The target was a DM2 domain-containing protein.

Target sequence: MAKSAEKRGKDETKAAEKTVKATGKKAGGARGGITAPVTPSPELAEIVGDKDLPRSEVVSKVWDYIKKHDLQDAKDRRQINADAKLEKIFGKKSVSMFEMNKHLSQHLTAKKA

Starting minibinder: SPEEEMVMKAGVYYETVMDRADDPAVKAEVARLYENFERAFEAGDPVAVMYNLRRMRELAEAL

Folding the sequences together gives this model.
């Protein structure tokens, strides 16, 4: 049945990795991966601006805001104590950083072509 | 901090898969990985944290 039992996940990983780093555009479609820009909601734009940005940049800017305003709870730094702007996004005054990510997703719209 | 950076990345991967994947099974898998990621943080298990984060990254990058 199987003739290729010896070559599992060893050499295929190394060979493909070097070729892809040439930063070529894939001709397969307009599905940009993780870097595709998204549009923040009006509420989120008060924190990160209203221009389209990759999701990673939006989330990074939210964290910059949190640290600038010292919004992490002093006793549990995994809890975020929302100010007035963040409360509009979370709908409550305190969320975990894990729950925050779910709220942020509701305020990001994939950019339409 | 390194913890916050990991949580930021996990959120980006989760949202990317939920927005871009067509297959409900793929969405269910990333949701489970996100829950396991959170539990690993609560348990103080950095090996499990990194494992689940890597798995989420792989799903997001495959889209």

All structures and binding effects here were predicted, not measured, and may be mistaken.

Trial 1 changed the binder's Glu15 to Ala and Glu35 to Asp. Glu15, on helix 1, lay against target Arg55 and Ser105, while Glu35, on helix 2, had no consistent partner. The prediction was that binding went sharply up. Ala15 kept only the Ser105 contact, and Asp35 formed a salt bridge with target Lys102. Binder Tyr14, Thr16 and Asp19 also gained contacts. Losing the charge at 15 may have helped helix 1 settle, though the new bridge could have mattered too. This variant became the parent, the design to beat.

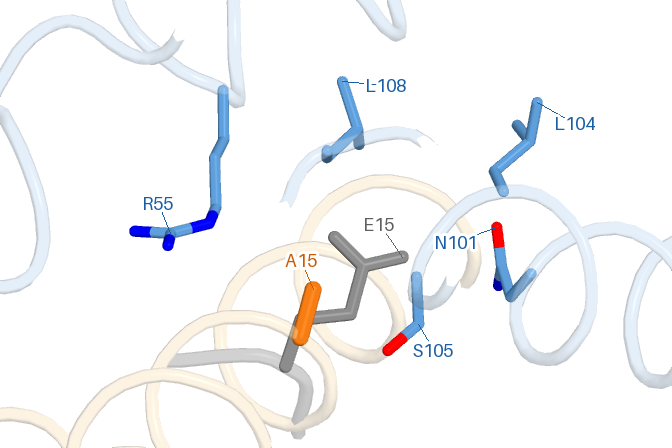
Glu15 to Ala near target Arg55 and Ser105, with the old side chain gray, the new one orange and target residues blue. Only one of the repeated predictions is pictured each time, with dashes for its possible hydrogen bonds; the text goes by what most predictions agree on, which may be fewer bonds.

Trial 2 combined Ala15 to Glu with Glu61 to Ile on helix 3. The old residues touched target Ser105 and Ile34, respectively. Predicted affinity fell far below the parent's. Both replacements kept those partners, so the contacts did not explain the drop. A cost for charge at 15 would fit trial 1, but Ile61 could have contributed.

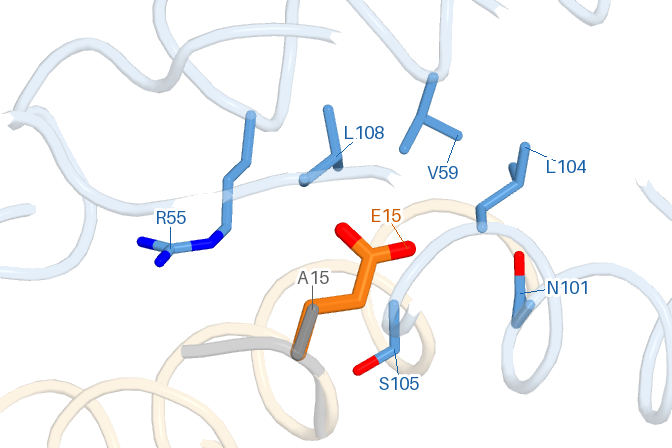
Ala15 to Glu, with target Arg55, Val59, Leu104 and Ser105.

Trial 3 changed Phe41 to Met on helix 2, where the ring had rested on target Phe98. The modelled complex was likely tighter than the parent's. Met41 stayed on Phe98, and its backbone hydrogen-bonded to target Arg78, as Phe41's had in the starting design. A flexible hydrophobic chain perhaps made both contacts easier to satisfy together. Met41 was carried forward.

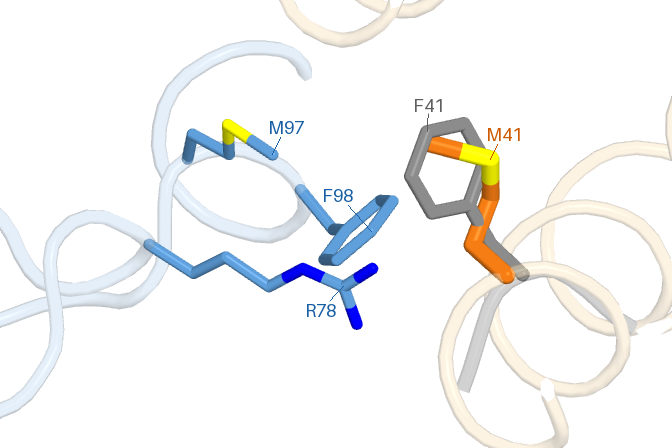
Phe41 to Met beside target Arg78, Met97 and Phe98.

Trial 4 made two helix 2 mutations, Tyr34 to Ile and Asp35 to Glu. Tyr34 sat against target Phe98, Asn101 and Lys102, hydrogen-bonding to Asn101 and the Phe98 backbone, while Asp35 paired with Lys102. The computed outcome was a large loss of binding. Ile34 only grazed Lys102, Glu35 had no stable contact, and the binder shifted, its Glu38 now pairing with Lys102. Isoleucine lacks tyrosine's reach and hydroxyl, which probably hurt, although the lost Asp35 bridge may have shared the blame.

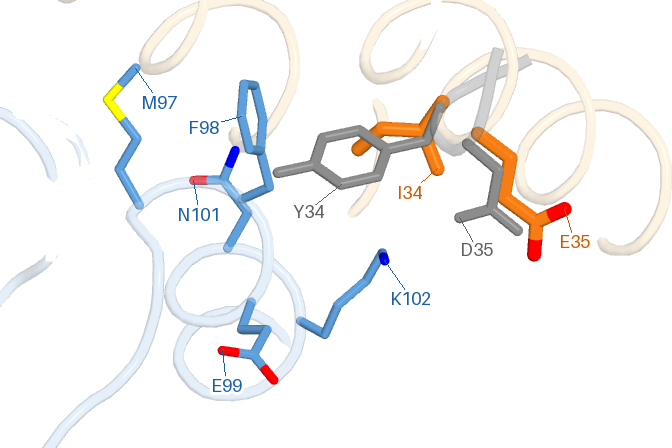
Tyr34 to Ile and Asp35 to Glu, facing target Phe98, Asn101 and Lys102.

Trial 5 changed Asp19 to Gly and Arg20 to Glu on helix 1. Asp19 had a salt bridge to target Arg55, touched Thr109 and hydrogen-bonded to the Ala110 backbone. Arg20 lay on target Gly33. Predicted binding was up. Gly19 only brushed Arg55 and Ala110, but Glu20 took over the salt bridge. The pair plausibly helped by keeping an acid beside Arg55 while removing a nearby positive charge. Both mutations joined the parent.

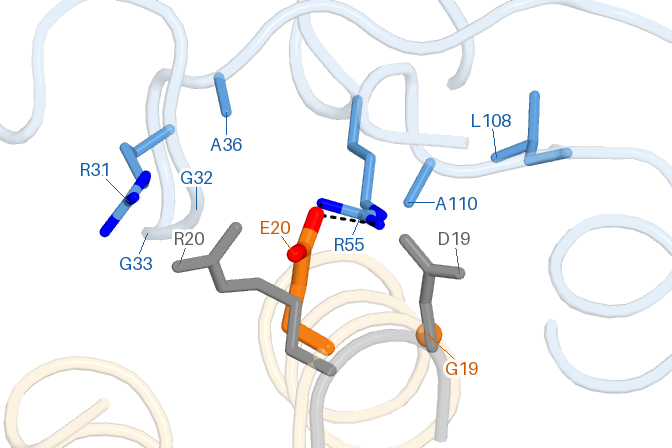
Asp19 to Gly and Arg20 to Glu near target Gly33, Arg55 and Ala110.

Trial 6 changed Phe37 to Leu, at another helix 2 position touching target Phe98. Expected affinity roughly matched the parent's. Leu37 made no lasting contact, and binder Tyr34 lost its packing against target Asn101. The ring at 37 therefore seemed dispensable, but with no gain the parent stayed.

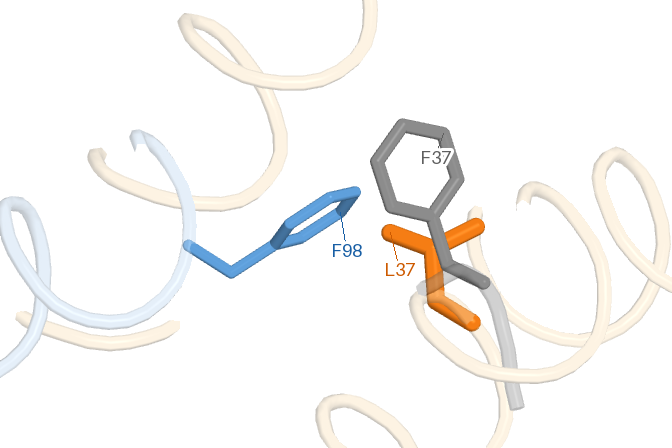
Phe37 to Leu next to target Phe98.

Trial 7 paired Val12 to Gln with Phe37 to Val. Val12, on helix 1, nestled against target Arg55, Ser56 and Val59, and Phe37 against Phe98. The complex was predicted to be much looser than the parent's. Gln12 hydrogen-bonded to target Ser60 and the Ser56 backbone but left Arg55, while Val37 still reached Phe98. Binder Met8 lost its packing on target Val59, as did Tyr34 on Asn101. The new hydrogen bonds may not have repaid the disturbed packing, though either mutation could have been responsible.

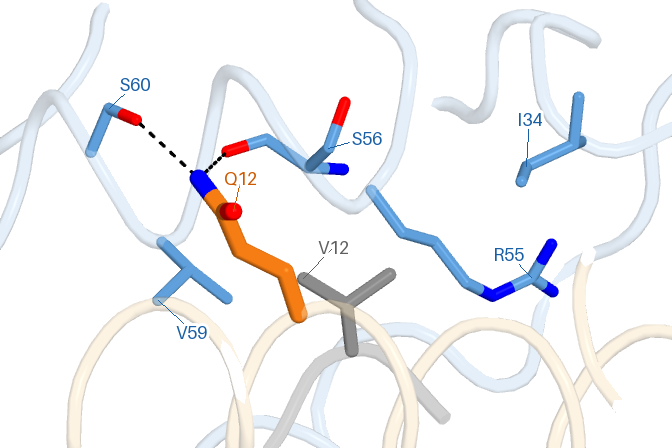
Val12 to Gln among target Arg55, Ser56, Val59 and Ser60.

Trial 8 changed Met8 to Ala on helix 1, where methionine had spanned target Val59, Ser60 and Trp63. The result for predicted binding was essentially no change. Ala8 made only glancing contact with Val59 and Trp63, suggesting that the long side chain contributed less than its footprint implied. The parent kept Met8.

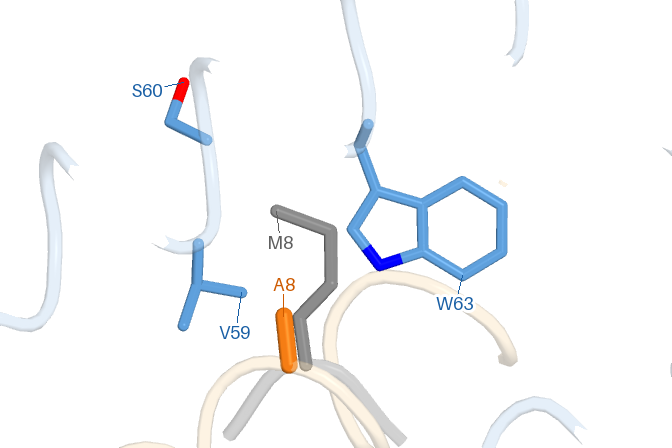
Met8 to Ala opposite target Val59, Ser60 and Trp63.

Trial 9 combined Glu4 to Tyr with Tyr34 to His. Glu4, early in helix 1, lay on target Trp63, with a salt bridge to Lys67 and a hydrogen bond to Gln72. Tyr34 engaged target Phe98, Asn101 and Lys102. Computed binding came out flat, and neither mutation was kept. Tyr4 covered Trp63 and hydrogen-bonded to Lys67, while His34 retained Phe98 packing and the Asn101 hydrogen bond. Each polar ring apparently preserved enough of the old role.

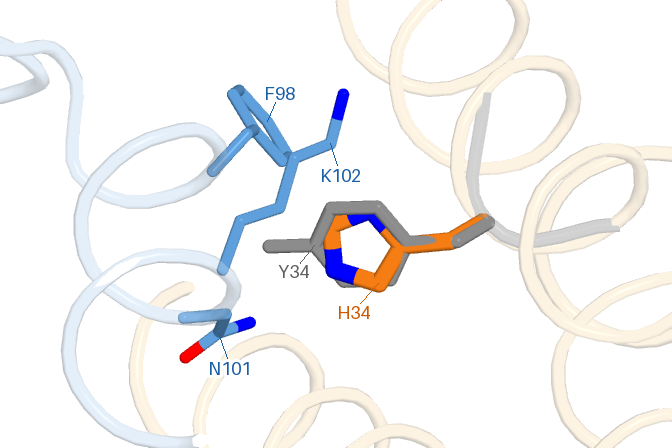
Tyr34 to His by target Phe98, Asn101 and Lys102, with the old binder overlaid on the new pose.

Trial 10 changed Thr16 to Trp on helix 1 and Glu42 to Gln on helix 2. Thr16 rested on target Ile34, and Glu42 hardly reached target Arg78. Modelled affinity decreased steeply relative to the parent. Trp16 spread over target Gly33, Ile34 and Arg55, and Ile34 gained contact with binder Val12 but lost binder Ala60. Gln42 remained marginal. Crowding of the target loop by the bulky indole seemed the likelier cause.

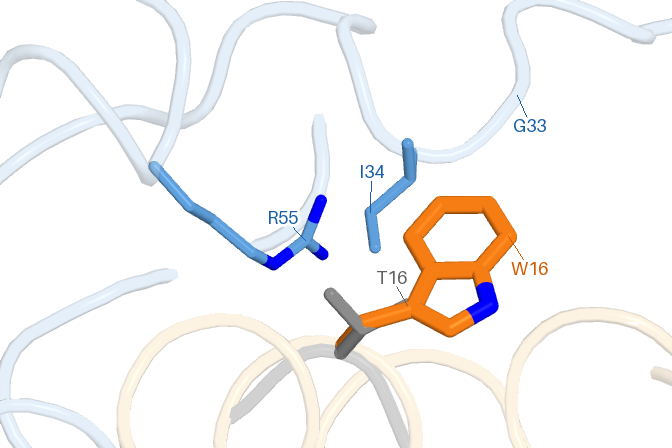
Thr16 to Trp by target Gly33, Ile34 and Arg55, with the old binder overlaid on the new pose.

Trial 11 paired Val7 to Arg with Glu61 to Gln. Val7, on helix 1, sat against target Met97 and Phe98, its backbone hydrogen-bonded to Asn101, while Glu61 skimmed target Ile34. The complex was expected to be far looser than the parent's. The binder could not be placed reliably, so there were no new contacts to read. A long, charged arginine probably suited that hydrophobic patch poorly, though it was not tested alone.

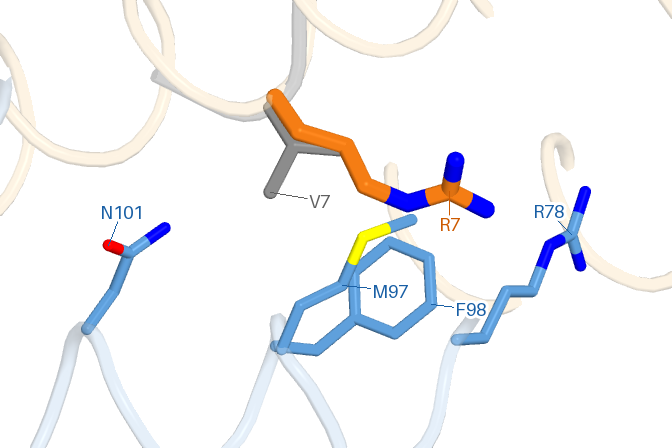
Val7 to Arg near target Met97, Phe98 and Asn101, with the variant overlaid on the parent's pose.

Trial 12 changed Val12 to Glu and Asp35 to Asn. Val12 touched target Arg55, Ser56 and Val59, and Asp35 bridged to Lys102. The predicted effect on binding was negligible, so the parent stood. Glu12 kept only Ser56, and Asn35 held Lys102 through a hydrogen bond. Unless the two effects cancelled, position 12 tolerated some polarity and position 35 did not require a charge.

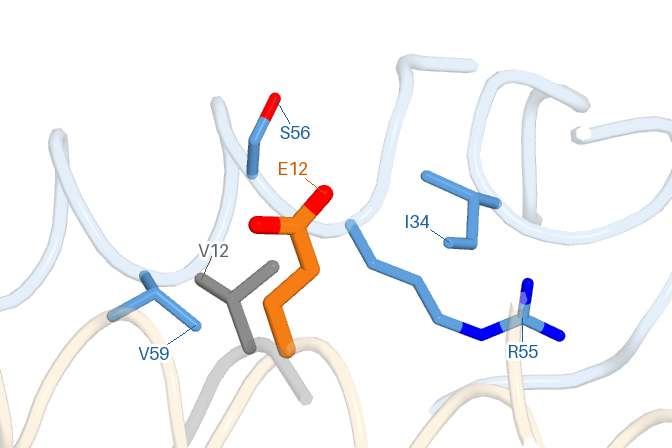
Val12 to Glu beside target Arg55, Ser56 and Val59.

Trial 13 combined Met8 to Val with Glu61 to Leu. Met8 covered target Val59, Ser60 and Trp63, while Glu61 only just reached Ile34. The prediction left binding level, and the parent was retained. Val8 contacted Val59 and Trp63, and Leu61 leaned on Ile34. Position 8 again looked permissive, and the added helix 3 packing brought no evident benefit.

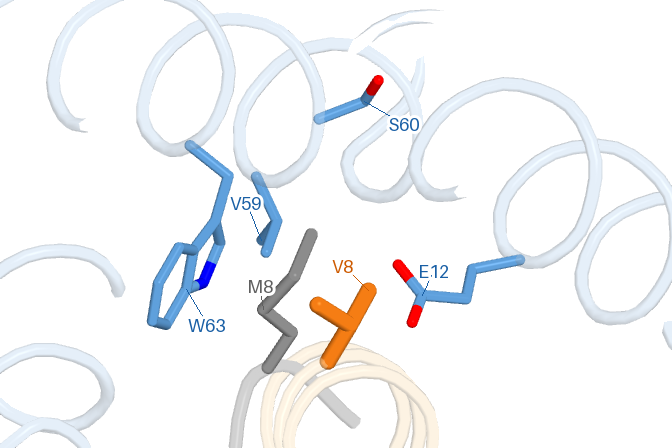
Met8 to Val near target Val59, Ser60 and Trp63.

Trial 14 changed Tyr14 to Leu and Ala15 to Met on helix 1. Both old residues touched target Ser105, and Tyr14 also met Lys102. Computed affinity was on a par with the parent's, so neither was adopted. Leu14 scarcely reached Lys102, whereas Met15 stretched across target Arg55, Val59, Asn101, Leu104 and Ser105, its backbone hydrogen-bonding to Arg55. Gains at 15 may have offset losses at 14. The room available for methionine suggested that any penalty for Glu15 came from charge more than size.

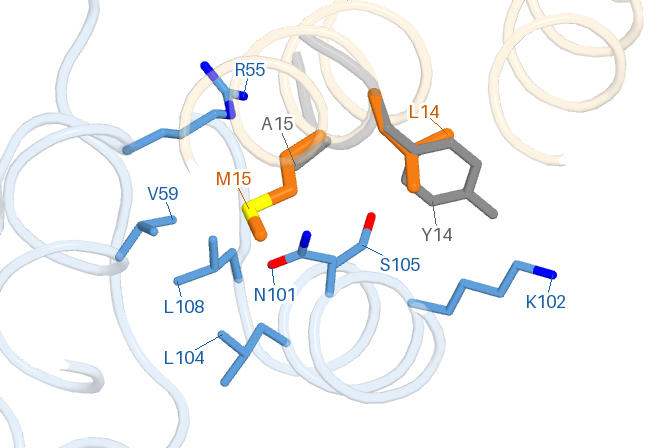
Tyr14 to Leu and Ala15 to Met, with target Arg55, Val59, Lys102, Leu104 and Ser105.

Trial 15 paired Glu4 to Leu with Glu20 to Asp, at opposite ends of helix 1. Glu4 engaged target Trp63, Lys67 and Gln72, and Glu20 bridged to Arg55. The modelled complex was likely much looser than the parent's. The binder moved, and neither new residue held a contact. Leucine cannot pair with lysine, and aspartate may have been too short for Arg55, so the helix plausibly lost both tethers at once.

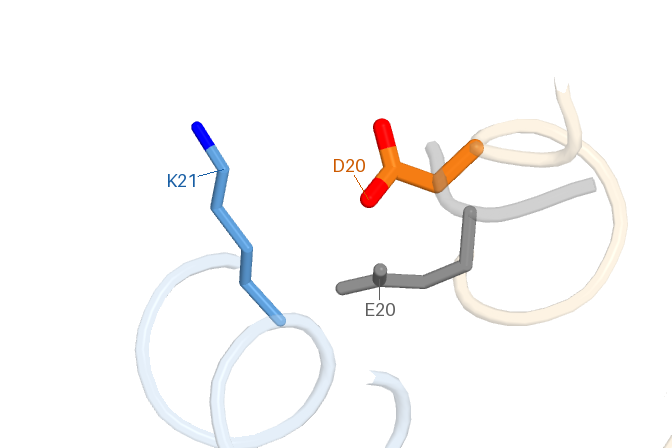
Glu20 to Asp with target Lys21, the old binder overlaid on the new pose.

Trial 16 changed Thr16 to Tyr and Asp35 to Glu. The old residues contacted target Ile34 and Lys102, respectively. The outcome for predicted binding was a heavy loss. The binder docked differently, with Tyr16 against target Trp63, Arg78 and Met97, and Glu35 lacking a regular partner. A large ring at 16 and glutamate at 35 had each appeared in earlier losses, so either might have undermined the original pose.

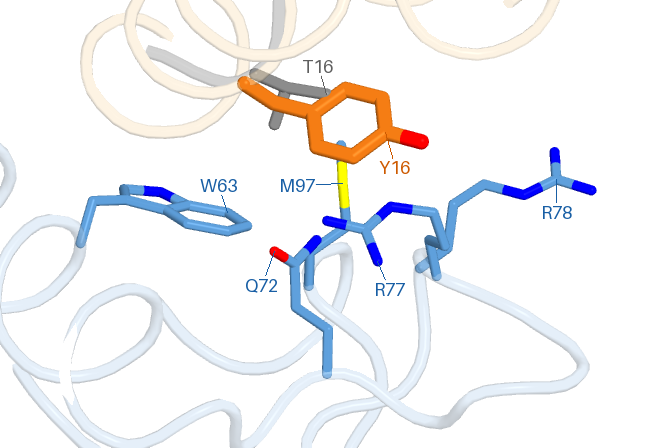
Thr16 to Tyr by target Trp63, Arg78 and Met97, with the old binder overlaid on the new pose.

The best design overall came from trial 5 and was predicted to bind far better than the start. It carried Glu15 to Ala, Asp19 to Gly, Arg20 to Glu, Glu35 to Asp and Phe41 to Met.

Final sequence: SPEEEMVMKAGVYYATVMGEADDPAVKAEVARLYDNFERAMEAGDPVAVMYNLRRMRELAEAL

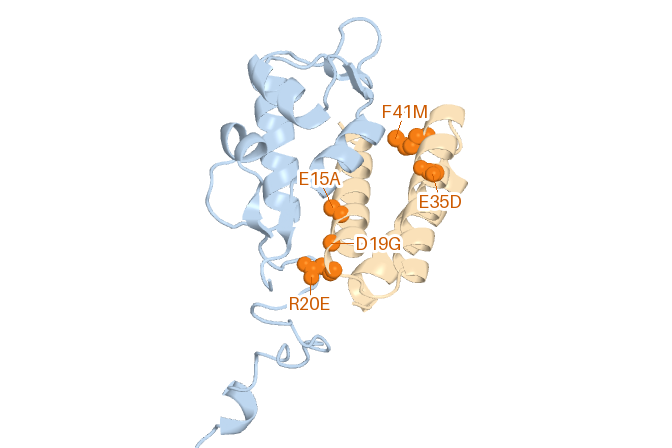
The final complex, with the target pale blue, the binder pale orange and side chains that differ from the start as orange spheres.

The predictions favored hydrophobic cover for the target's Met97 and Phe98 patch, supplied by binder Val7 and Met41, alongside a hydrogen-bonding ring at 34 that reached target Asn101. Around that core they favored polar partners for the target's basic residues: Glu20 for Arg55, Glu or Tyr at 4 for Lys67, and a short Asp or Asn at 35 for Lys102. Binder position 15 did best uncharged, and 16 did best compact beside target Ile34, while 8 and 37 accepted smaller hydrophobic residues.

The changes to avoid, all inferred from paired mutations, were charge at 7 or 15, big rings at 16, aliphatic replacements at 4 or 34, Gln12 together with Val37, and acids of a different length at 20 or 35. Extra contacts alone did not reliably improve predicted binding, and every variant that moved the binder off its pose fared far worse.